# Tuning a nanobody against a DUF501 protein

The target is a DUF501 domain-containing protein from Thermotogaceae.

Target sequence: MEGVLFEDVLIIERQIGRKPLGVRRVVLRCEHNFPVVIENECEIDGKPFPTLFWLVCPKLCREISRLEQLGWISRFEKIINEDPDFERAYIDAHLQVRELRDKVVRNEGARQILSRLGTGGIRNLRTVKCLHLHVADRLAGVKNPVGEMVLQMIDRPFCEGDRILCRELRA

Starting nanobody, numbered sequentially rather than by an antibody scheme: QLQLVESGGGLVQAGGSLRLSCTASGSTYSMGWFRQGPGKEREFVAYISEDGDYTYYADSVKGRFTISRDNAKNTLYLQMNSLKSEDTAVYYCAALSRYYPRLSVWGKGTRVTVSS

The two are predicted to dock like this:
């Protein structure tokens, strides 16, 4: 497992606007070498934290938030309820994250709590919560059909040209 | 360097049919069709998963358009039936690339004109 650079932690803090709880690694970087997806600790002092993969790229987060404002959370919940193949793929994505998260949690009490939750702590596996969560999972290699479809719908997910948002975060 | 090339566009009478093709230069994850009408923003038309197990359609085309793919040929299809004048647009093929750094790759488009 590759370690996390000190400067990555500083950039991630500025990307998300708060101190990160426990970054295990940077899963994906953009072409400008800034973090896009991180893997987090899912247990701190025996307390469970169900979100294994976080989306930290501000550009991609803005594009996803626009889709949420256009009602895509509700649209995906409709698809999940109406298409059995999509539903099966979506539930399998939750189970994949549950399995991955189980491997990084040592406290048995926290493991038992997390074993009952989907990705990001979702209790009802037919609900979506937010799109950022599923995009982070998909970029991390989870076969998440919501994340995959969201990524398909975004024309320009990353910074281009001279407008590289994260360069201003180094200071 | 994933490249997508659309073909099959043209002029068709309302009520007619047209089949679009999109050939990718390599394997992809999911694929989709988008379109941009005159003076409009690009809009979603249809989506197909990597293995073709599930599809999704915009409400405006559901029941009239069918997306499919042939992964052995790296080719995406859009069968368009019962065409309407509002279907007039440039149609773009899009794919999620397996290769960093671009996730979404787009073709240059193929023009569909539906005459009344």
């Amino acid at each position: 497992m590759e370690g996390v650079l000190f400067e990555d932690v500083l950039i991630i803090e500025r990307q998300i606007g708060r101190k990160p709880l426990g970054v295990r690694r940077v899963v994906l970087r953009c072409e400008h070498n800034f973090p896009v997806v991180i893997e987090n600790e899912c247990e701190i002092d025996g307390k469970p934290f169900p979100t294994l993969f976080w989306l930290v790229c501000p550009k991609l987060c803005r594009e996803i938030s626009r889709l949420e404002q256009l009602g895509w959370i509700s649209r995906f919940e409709k698809i999940i309820n109406e298409d059995p193949d999509f539903e099966r793929a979506y539930i399998d994505a939750h189970l994949q994250v549950r399995e991955l998260r189980d491997k990084v949690v040592r406290n048995e009490g926290a493991r038992q709590i997390l074993s009952r939750l989907g990705t990001g702590g979702i209790r009802n596996l037919r609900t979506v919560k937010c799109l950022h969560l599923h995009v982070a999972d998909r970029l991390a290699g989870v076969k998440n059909p919501v994340g995959e479809m969201v990524l398909q719908m975004i024309d320009r997910p990353f910074c281009e040209g001279d407008r590289i948002l994260c360069r201003e975060l180094r200071a | 360097q994933l490249q997508l090339v659309e073909s099959g566009g043209g002029l068709v009478q309302a009520g007619g049919s047209l089949r679009l093709s999109c050939t990718a230069s390599g394997s992809t994850y999911s694929m989709g069709w988008f379109r941009q009408g005159p003076g409009k923003e690009r809009e979603f038309v249809a989506y197909i998963s990597e293995d073709g197990d599930y599809t999704y359609y915009a409400d405006s085309v559901k029941g009239r358009f069918t997306i499919s793919r042939d992964n052995a040929k790296n080719t995406l299809y859009l069968q368009m039936n019962s065409l309407k004048s509002e279907d007039t647009a440039v149609y773009y093929c899009a794919a999620l690339s397996r290769y960093y750094p671009r996730l979404s790759v787009w073709g240059k488009g193929t023009r569909v004109t539906v005459s009344s």

All structures and outcomes here are computed predictions about the interface, not measurements.

## The binding loops

Problem: A colleague thinks p.Ala95Ile + p.Tyr100Leu binds more poorly than the starting nanobody. Do you agree?

Solution: Yes, predicted binding is far weaker. In the binder's third binding loop, CDR3, Ala95 only grazes target Gln152, while Tyr100 rests on target Cys30 and hydrogen-bonds to the backbone of Arg29 and Cys30. Leucine has no hydroxyl for such bonds, which may matter, but the design yields no reliable pose and either change could be responsible.

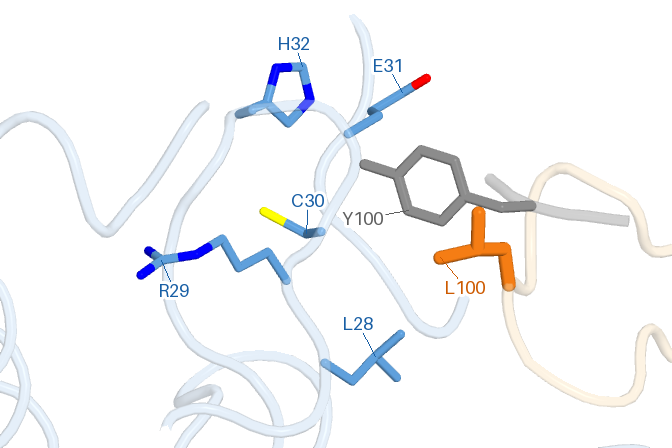
The p.Tyr100Leu change near target Arg29, Cys30 and Glu31, with the old side chain gray, the new one orange and target residues blue. In every panel, a dashed line is a polar contact in that particular model; the description keeps to bonds found in a majority of the models.

Problem: For binding, should we keep or toss p.Tyr29Phe + p.Tyr54Arg?

Solution: Toss it; modelled binding worsens greatly. Binder Tyr29, in CDR1, lies against target Arg138, and binder Tyr54, in CDR2, covers target Asp85, Phe86, Ala89 and Pro145. That largely nonpolar patch plausibly prefers a ring to a charged arginine, though the new complex is too uncertain to show it and the two changes are not separated.

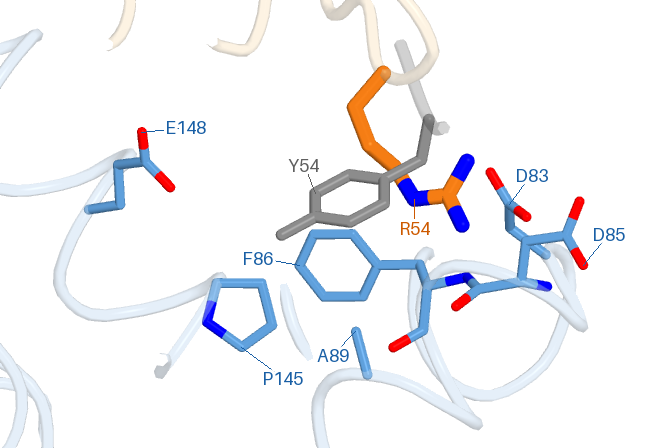
The p.Tyr54Arg change beside target Asp85, Phe86, Ala89 and Pro145.

Problem: What is your call on p.Asp53His: keep, cut or indifferent?

Solution: Cut; predicted binding worsens. Binder Asp53 only brushes target Asp85, and the histidine design cannot be placed with confidence. So slight a contact does not explain the loss.

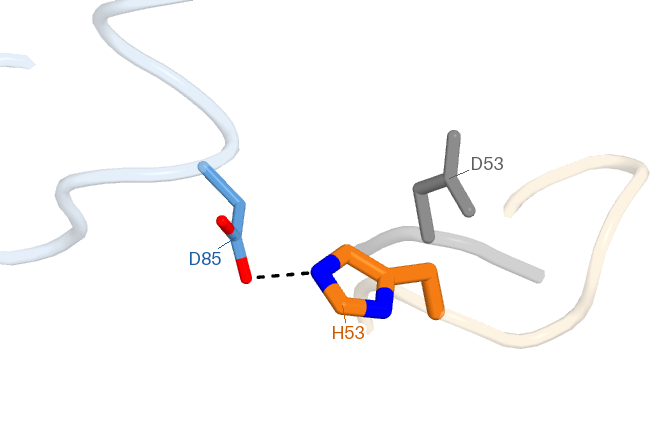
The p.Asp53His change next to target Asp85.

## Around target Arg138

Problem: If p.Arg102Leu were adopted, would it be worth keeping?

Solution: Yes, computed binding improves. Arg102 in the binder's CDR3 has no steady partner, whereas leucine settles against Arg138 and Leu139 on a target helix. The gain probably comes from added nonpolar contact, and perhaps from removing a positive charge near the target's arginine. This design becomes the parent sequence, the basis for further comparison.

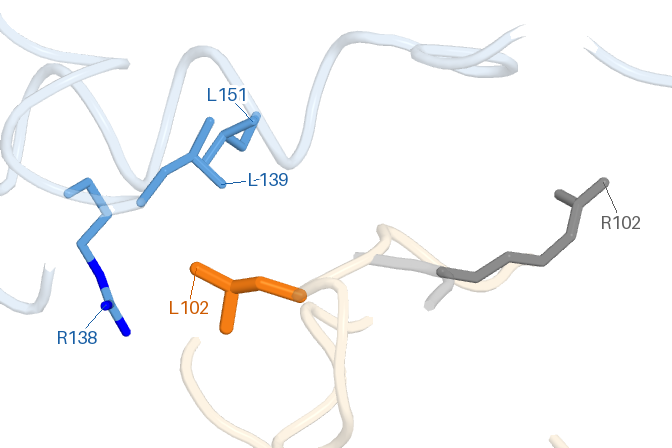
The p.Arg102Leu change near target Arg138, Leu139 and Leu151, with the old binder laid onto the new pose.

Problem: Is binding gained or reduced with p.Tyr29Asp?

Solution: It is predicted to be sharply reduced. In the parent sequence, Tyr29 lightly touches target Arg138 and Glu148. Aspartate forms salt bridges with target Arg138 and Lys143, but brings its negative charge close to Glu148. Binder Ser30 loses its hydrogen bonds and packing with that glutamate, although binder Tyr47 gains contact with it and binder Glu50 pairs with target Lys143. Losing the tyrosine may unsettle CDR1 more than new salt bridges can repay.

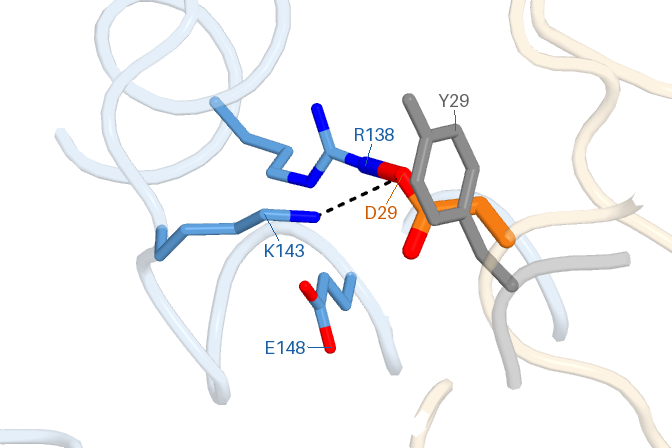
The p.Tyr29Asp change among target Arg138, Lys143 and Glu148.

## Across the target's helices

Problem: My colleague expects p.Glu50Asp + p.Tyr54Leu to bind less well than the parent sequence. What is your opinion?

Solution: The prediction agrees, by a wide margin. Shortening binder Glu50 removes a faint contact with target Lys143. Leucine at binder position 54 still meets target Asp85 and Phe86 but loses Ala89 and Pro145, suggesting that it takes a broad ring to span this patch. Elsewhere, binder Arg42 loses its salt bridge to target Asp155, and binder Tyr56 and Trp106 lose packing with target Trp72 and Asp155, respectively. Neither change can be blamed alone.

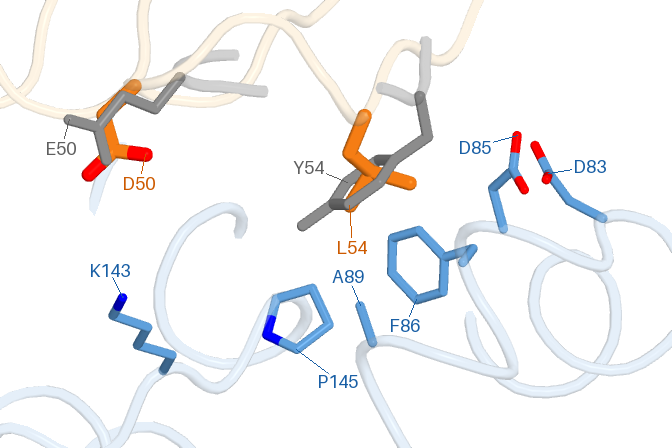
The p.Glu50Asp + p.Tyr54Leu changes with target Asp85, Phe86, Ala89, Lys143 and Pro145.

Problem: Keep or toss p.Ser104Gly, as far as binding goes?

Solution: Toss; binding is expected to weaken. Ser104 in the binder's CDR3 sits against target Gln152 and hydrogen-bonds to its backbone. Glycine gives up both and merely skims target Asp155. Binder Ser30, Arg42 and Tyr56 also lose contacts, so the serine may help steady the whole pose.

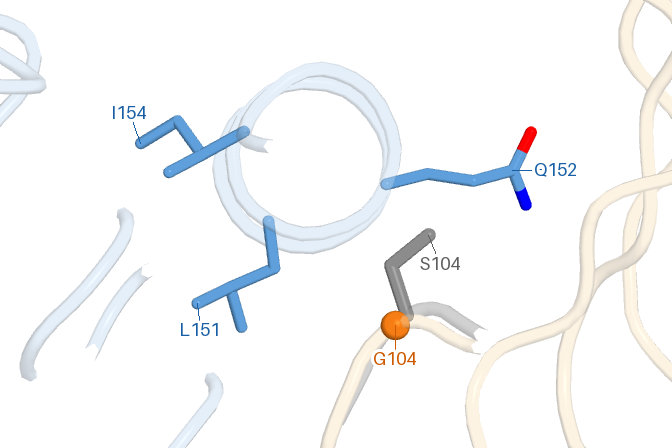
The p.Ser104Gly change beside target Leu151, Gln152 and Ile154.

Problem: Give me a call on p.Tyr29Arg: keep, cut or indifferent?

Solution: Cut; modelled binding falls steeply. Binder Tyr29 sits at the edge of target Arg138 and Glu148, and with arginine no dependable pose emerges. Since both charges fare badly here, the neutral ring may suit these oppositely charged neighbors, or may support its own loop.

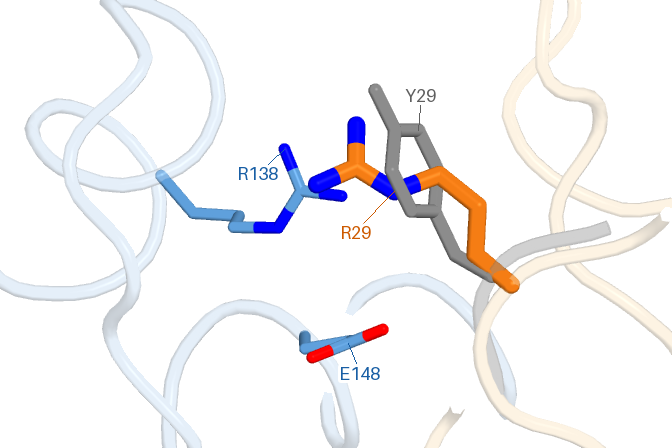
The p.Tyr29Arg change near target Arg138 and Glu148.

Problem: Would p.Tyr29Asp + p.Ser97Asp be worth adopting for binding?

Solution: No, predicted binding declines greatly. Binder Tyr29 has only its light contacts with target Arg138 and Glu148, and binder Ser97 has no steady one. The new arrangement is uncertain. Aspartate at 29 is already damaging alone, and the second aspartate does not rescue it.

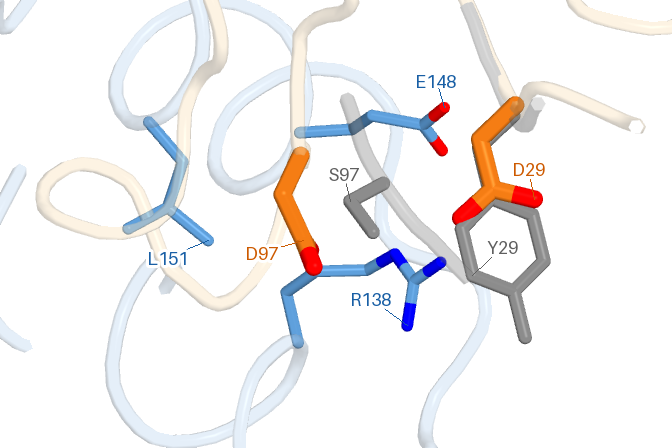
The p.Tyr29Asp + p.Ser97Asp design laid onto the parent's pose, near target Arg138, Glu148 and Leu151.

Problem: Does p.Tyr47Ala gain or lose binding?

Solution: It loses a great deal in the prediction. Binder Tyr47, at the base of CDR2, lies across target Met149 and Gln152. Alanine's methyl group probably leaves that helical surface uncovered, though there is no trustworthy pose to inspect.

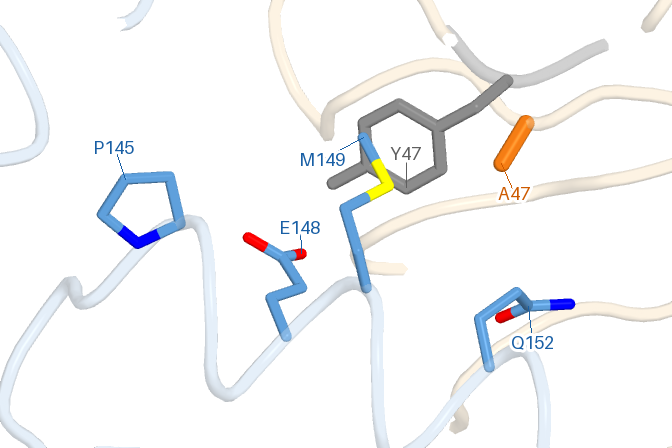
The p.Tyr47Ala change facing target Met149 and Gln152.

## The Met149 helix and the Phe158 loop

Problem: Is it true, as a colleague suspects, that p.Pro101Val binds more poorly than the parent sequence?

Solution: Yes, computed binding is weaker. Binder Pro101 grazes target Leu28, Leu139 and Phe158. Valine sits more firmly against Leu28 and Phe158, and binder Leu96 gains contact with target Leu151, so the contacts do not explain the decline. Proline's rigidity may help shape CDR3.

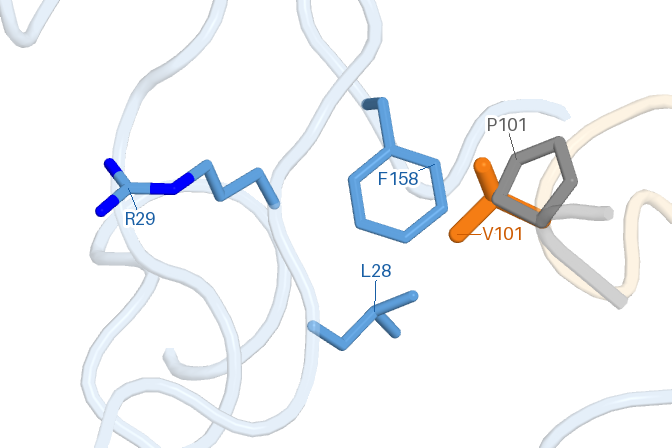
The p.Pro101Val change beside target Leu28, Arg29 and Phe158.

Problem: Is p.Tyr47Lys one to keep or toss?

Solution: Toss; predicted binding is much worse. The binder gives up the ring that covers target Met149 and Gln152, and cannot be positioned reliably. Long, charged lysine does not substitute any more than alanine does, which suggests a need for a broad, uncharged surface.

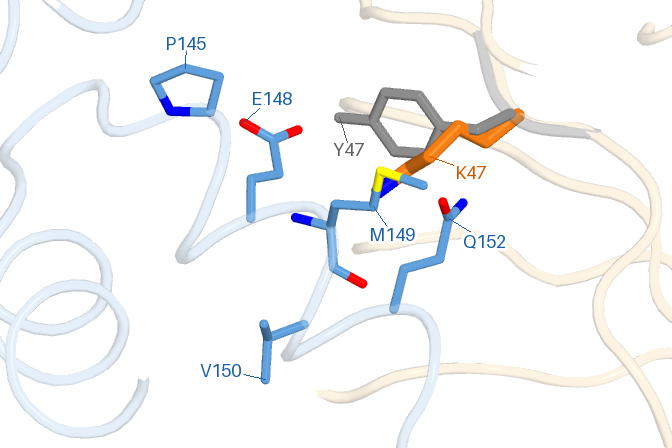
The p.Tyr47Lys design laid onto the parent's pose, near target Glu148, Met149 and Gln152.

Problem: How would you call p.Tyr47Phe + p.Leu103Pro: keep, cut or indifferent?

Solution: Cut; modelled binding drops heavily. Binder Phe47 retains the contacts with target Met149 and Gln152 and adds Glu148. Binder Leu103 rests on target Pro157 and Phe158, which proline scarcely reaches. Binder Leu96 gains target Leu151, but binder Ser30 and Tyr56 lose contacts with target Glu148 and Trp72, respectively. Proline may distort CDR3, although the missing hydroxyl at 47 cannot be ruled out.

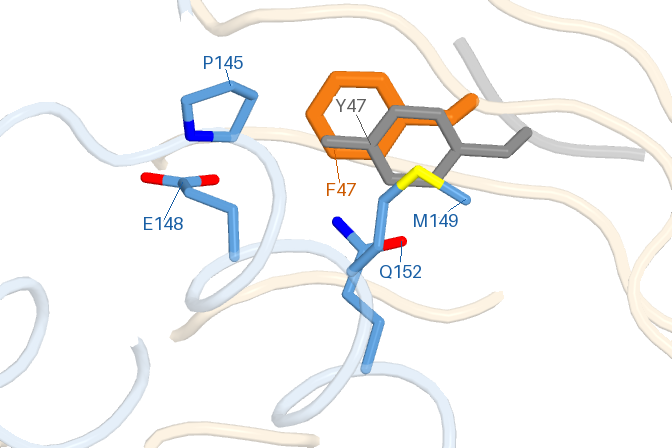
The p.Tyr47Phe change against target Glu148, Met149 and Gln152.

Problem: If we adopted p.Asp53Ala + p.Leu103Lys, would it be worth keeping?

Solution: Yes, predicted binding improves greatly. Like the leucine, binder Lys103 lies along target Pro157 and Phe158, and its charged tip adds a salt bridge to target Glu160. Binder Ala53 still only brushes target Asp85, but may relieve repulsion between the two acids. Binder Leu96 also gains packing with target Leu151, and binder Tyr100 a hydrogen bond to the backbone of target Cys30. The credit belongs to the pair, and both changes enter the parent sequence.

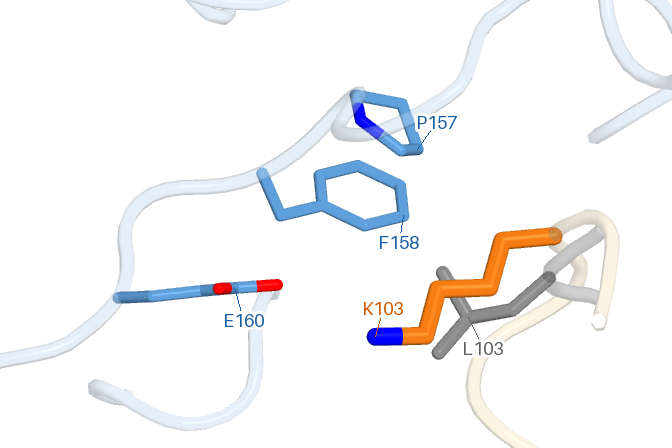
The p.Leu103Lys change with target Pro157, Phe158 and Glu160.

## The contacts of CDR1 and CDR3

Problem: Is binding gained or reduced with p.Tyr29Asp + p.Tyr100His?

Solution: Computed binding is greatly reduced. Binder Tyr100 now nestles against target Leu28 and Glu31 and hydrogen-bonds to the backbone of Arg29, Cys30 and Glu31. Histidine may be too short to do the same. However, no credible pose results, and replacing the lightly contacting binder Tyr29 with aspartate could account for the loss alone.

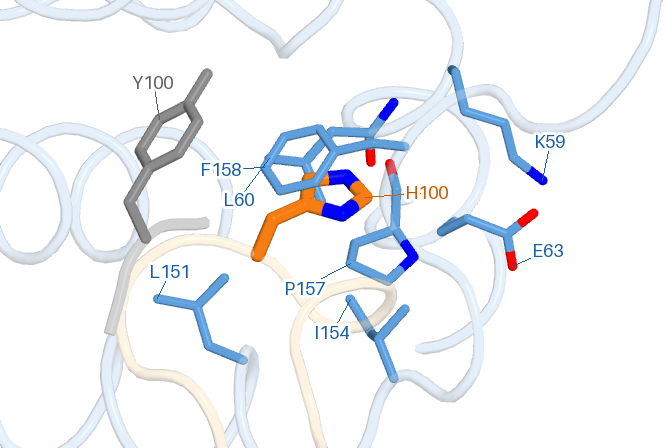
The p.Tyr100His change, with the design laid onto the parent's pose and target Lys59, Leu60, Glu63 and Phe158 drawn.

Problem: A colleague believes p.Tyr29Asp + p.Lys103Trp binds less well than the parent sequence. Do you share that view?

Solution: Yes, binding is predicted to be far poorer. Tryptophan cannot reproduce binder Lys103's salt bridge with target Glu160, and the pose is too doubtful to show whether it meets target Pro157 and Phe158. The harmful aspartate at binder position 29 again obscures the other change's effect.

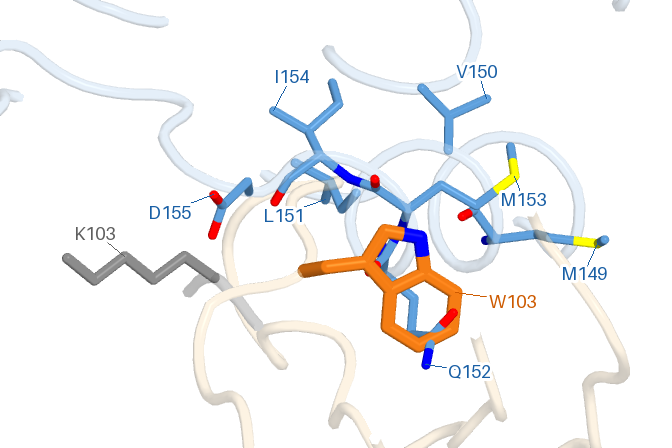
The p.Lys103Trp change, with the design laid onto the parent's pose and target Met149 through Asp155 drawn.

Problem: For binding, keep or toss p.Leu96Gln + p.Pro101Ala?

Solution: Toss; expected binding is much weaker. Binder Leu96 lies against target Glu148 and Leu151, and binder Pro101 now against target Glu31 and Phe158. A polar glutamine and a looser loop could both cost packing, but the design has no settled pose and the effects cannot be separated.

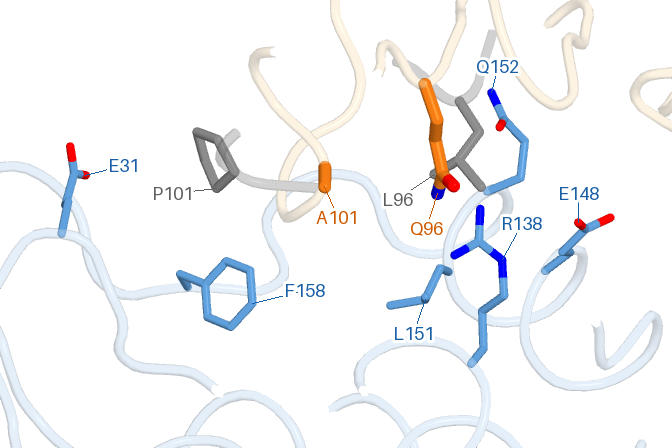
The p.Leu96Gln + p.Pro101Ala changes near target Glu31, Glu148, Leu151 and Phe158.

## The whole interface

The best design carries p.Asp53Ala + p.Arg102Leu + p.Leu103Lys. It is predicted to bind far better than the starting nanobody, with a confidently modelled interface.

Final sequence: QLQLVESGGGLVQAGGSLRLSCTASGSTYSMGWFRQGPGKEREFVAYISEDGAYTYYADSVKGRFTISRDNAKNTLYLQMNSLKSEDTAVYYCAALSRYYPLKSVWGKGTRVTVSS

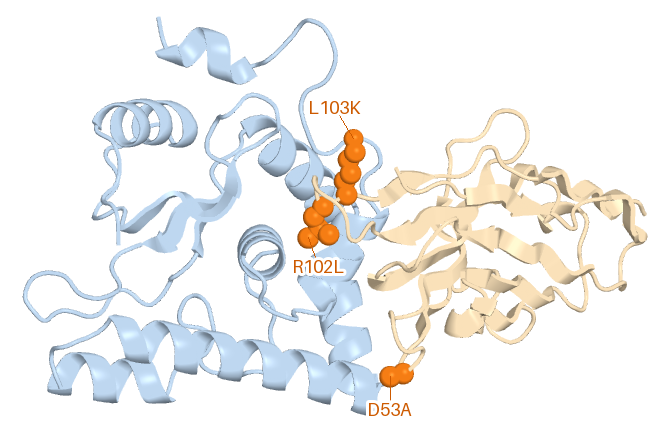
The final complex, with the target pale blue, the binder pale orange and the side chains that differ from the start as orange spheres.

The predictions favor aromatic binder residues over the target's helices: Tyr47 on Met149 and Gln152, and Tyr54 across Asp85, Phe86, Ala89 and Pro145. Binder Phe34, Phe44 and Tyr56, which are not varied, extend this nonpolar face. Around it, binder Ser30, Tyr100 and Ser104 hydrogen-bond to target Glu148, the Arg29 to Glu31 backbone and the Gln152 backbone, respectively, while binder Arg42 and Trp106 hold target Asp155.

In CDR3, they favor leucine at 102 against target Leu139 and retaining proline at 101, with Leu96 resting on target Leu151. Together with alanine at 53, they favor lysine at 103, which combines packing with a salt bridge to target Glu160.

They disfavor either charge at binder position 29, alanine or lysine at 47, histidine at 53 and glycine at 104. Added contacts do not guarantee better predicted binding, and even a residue that hardly meets the target can be costly to replace.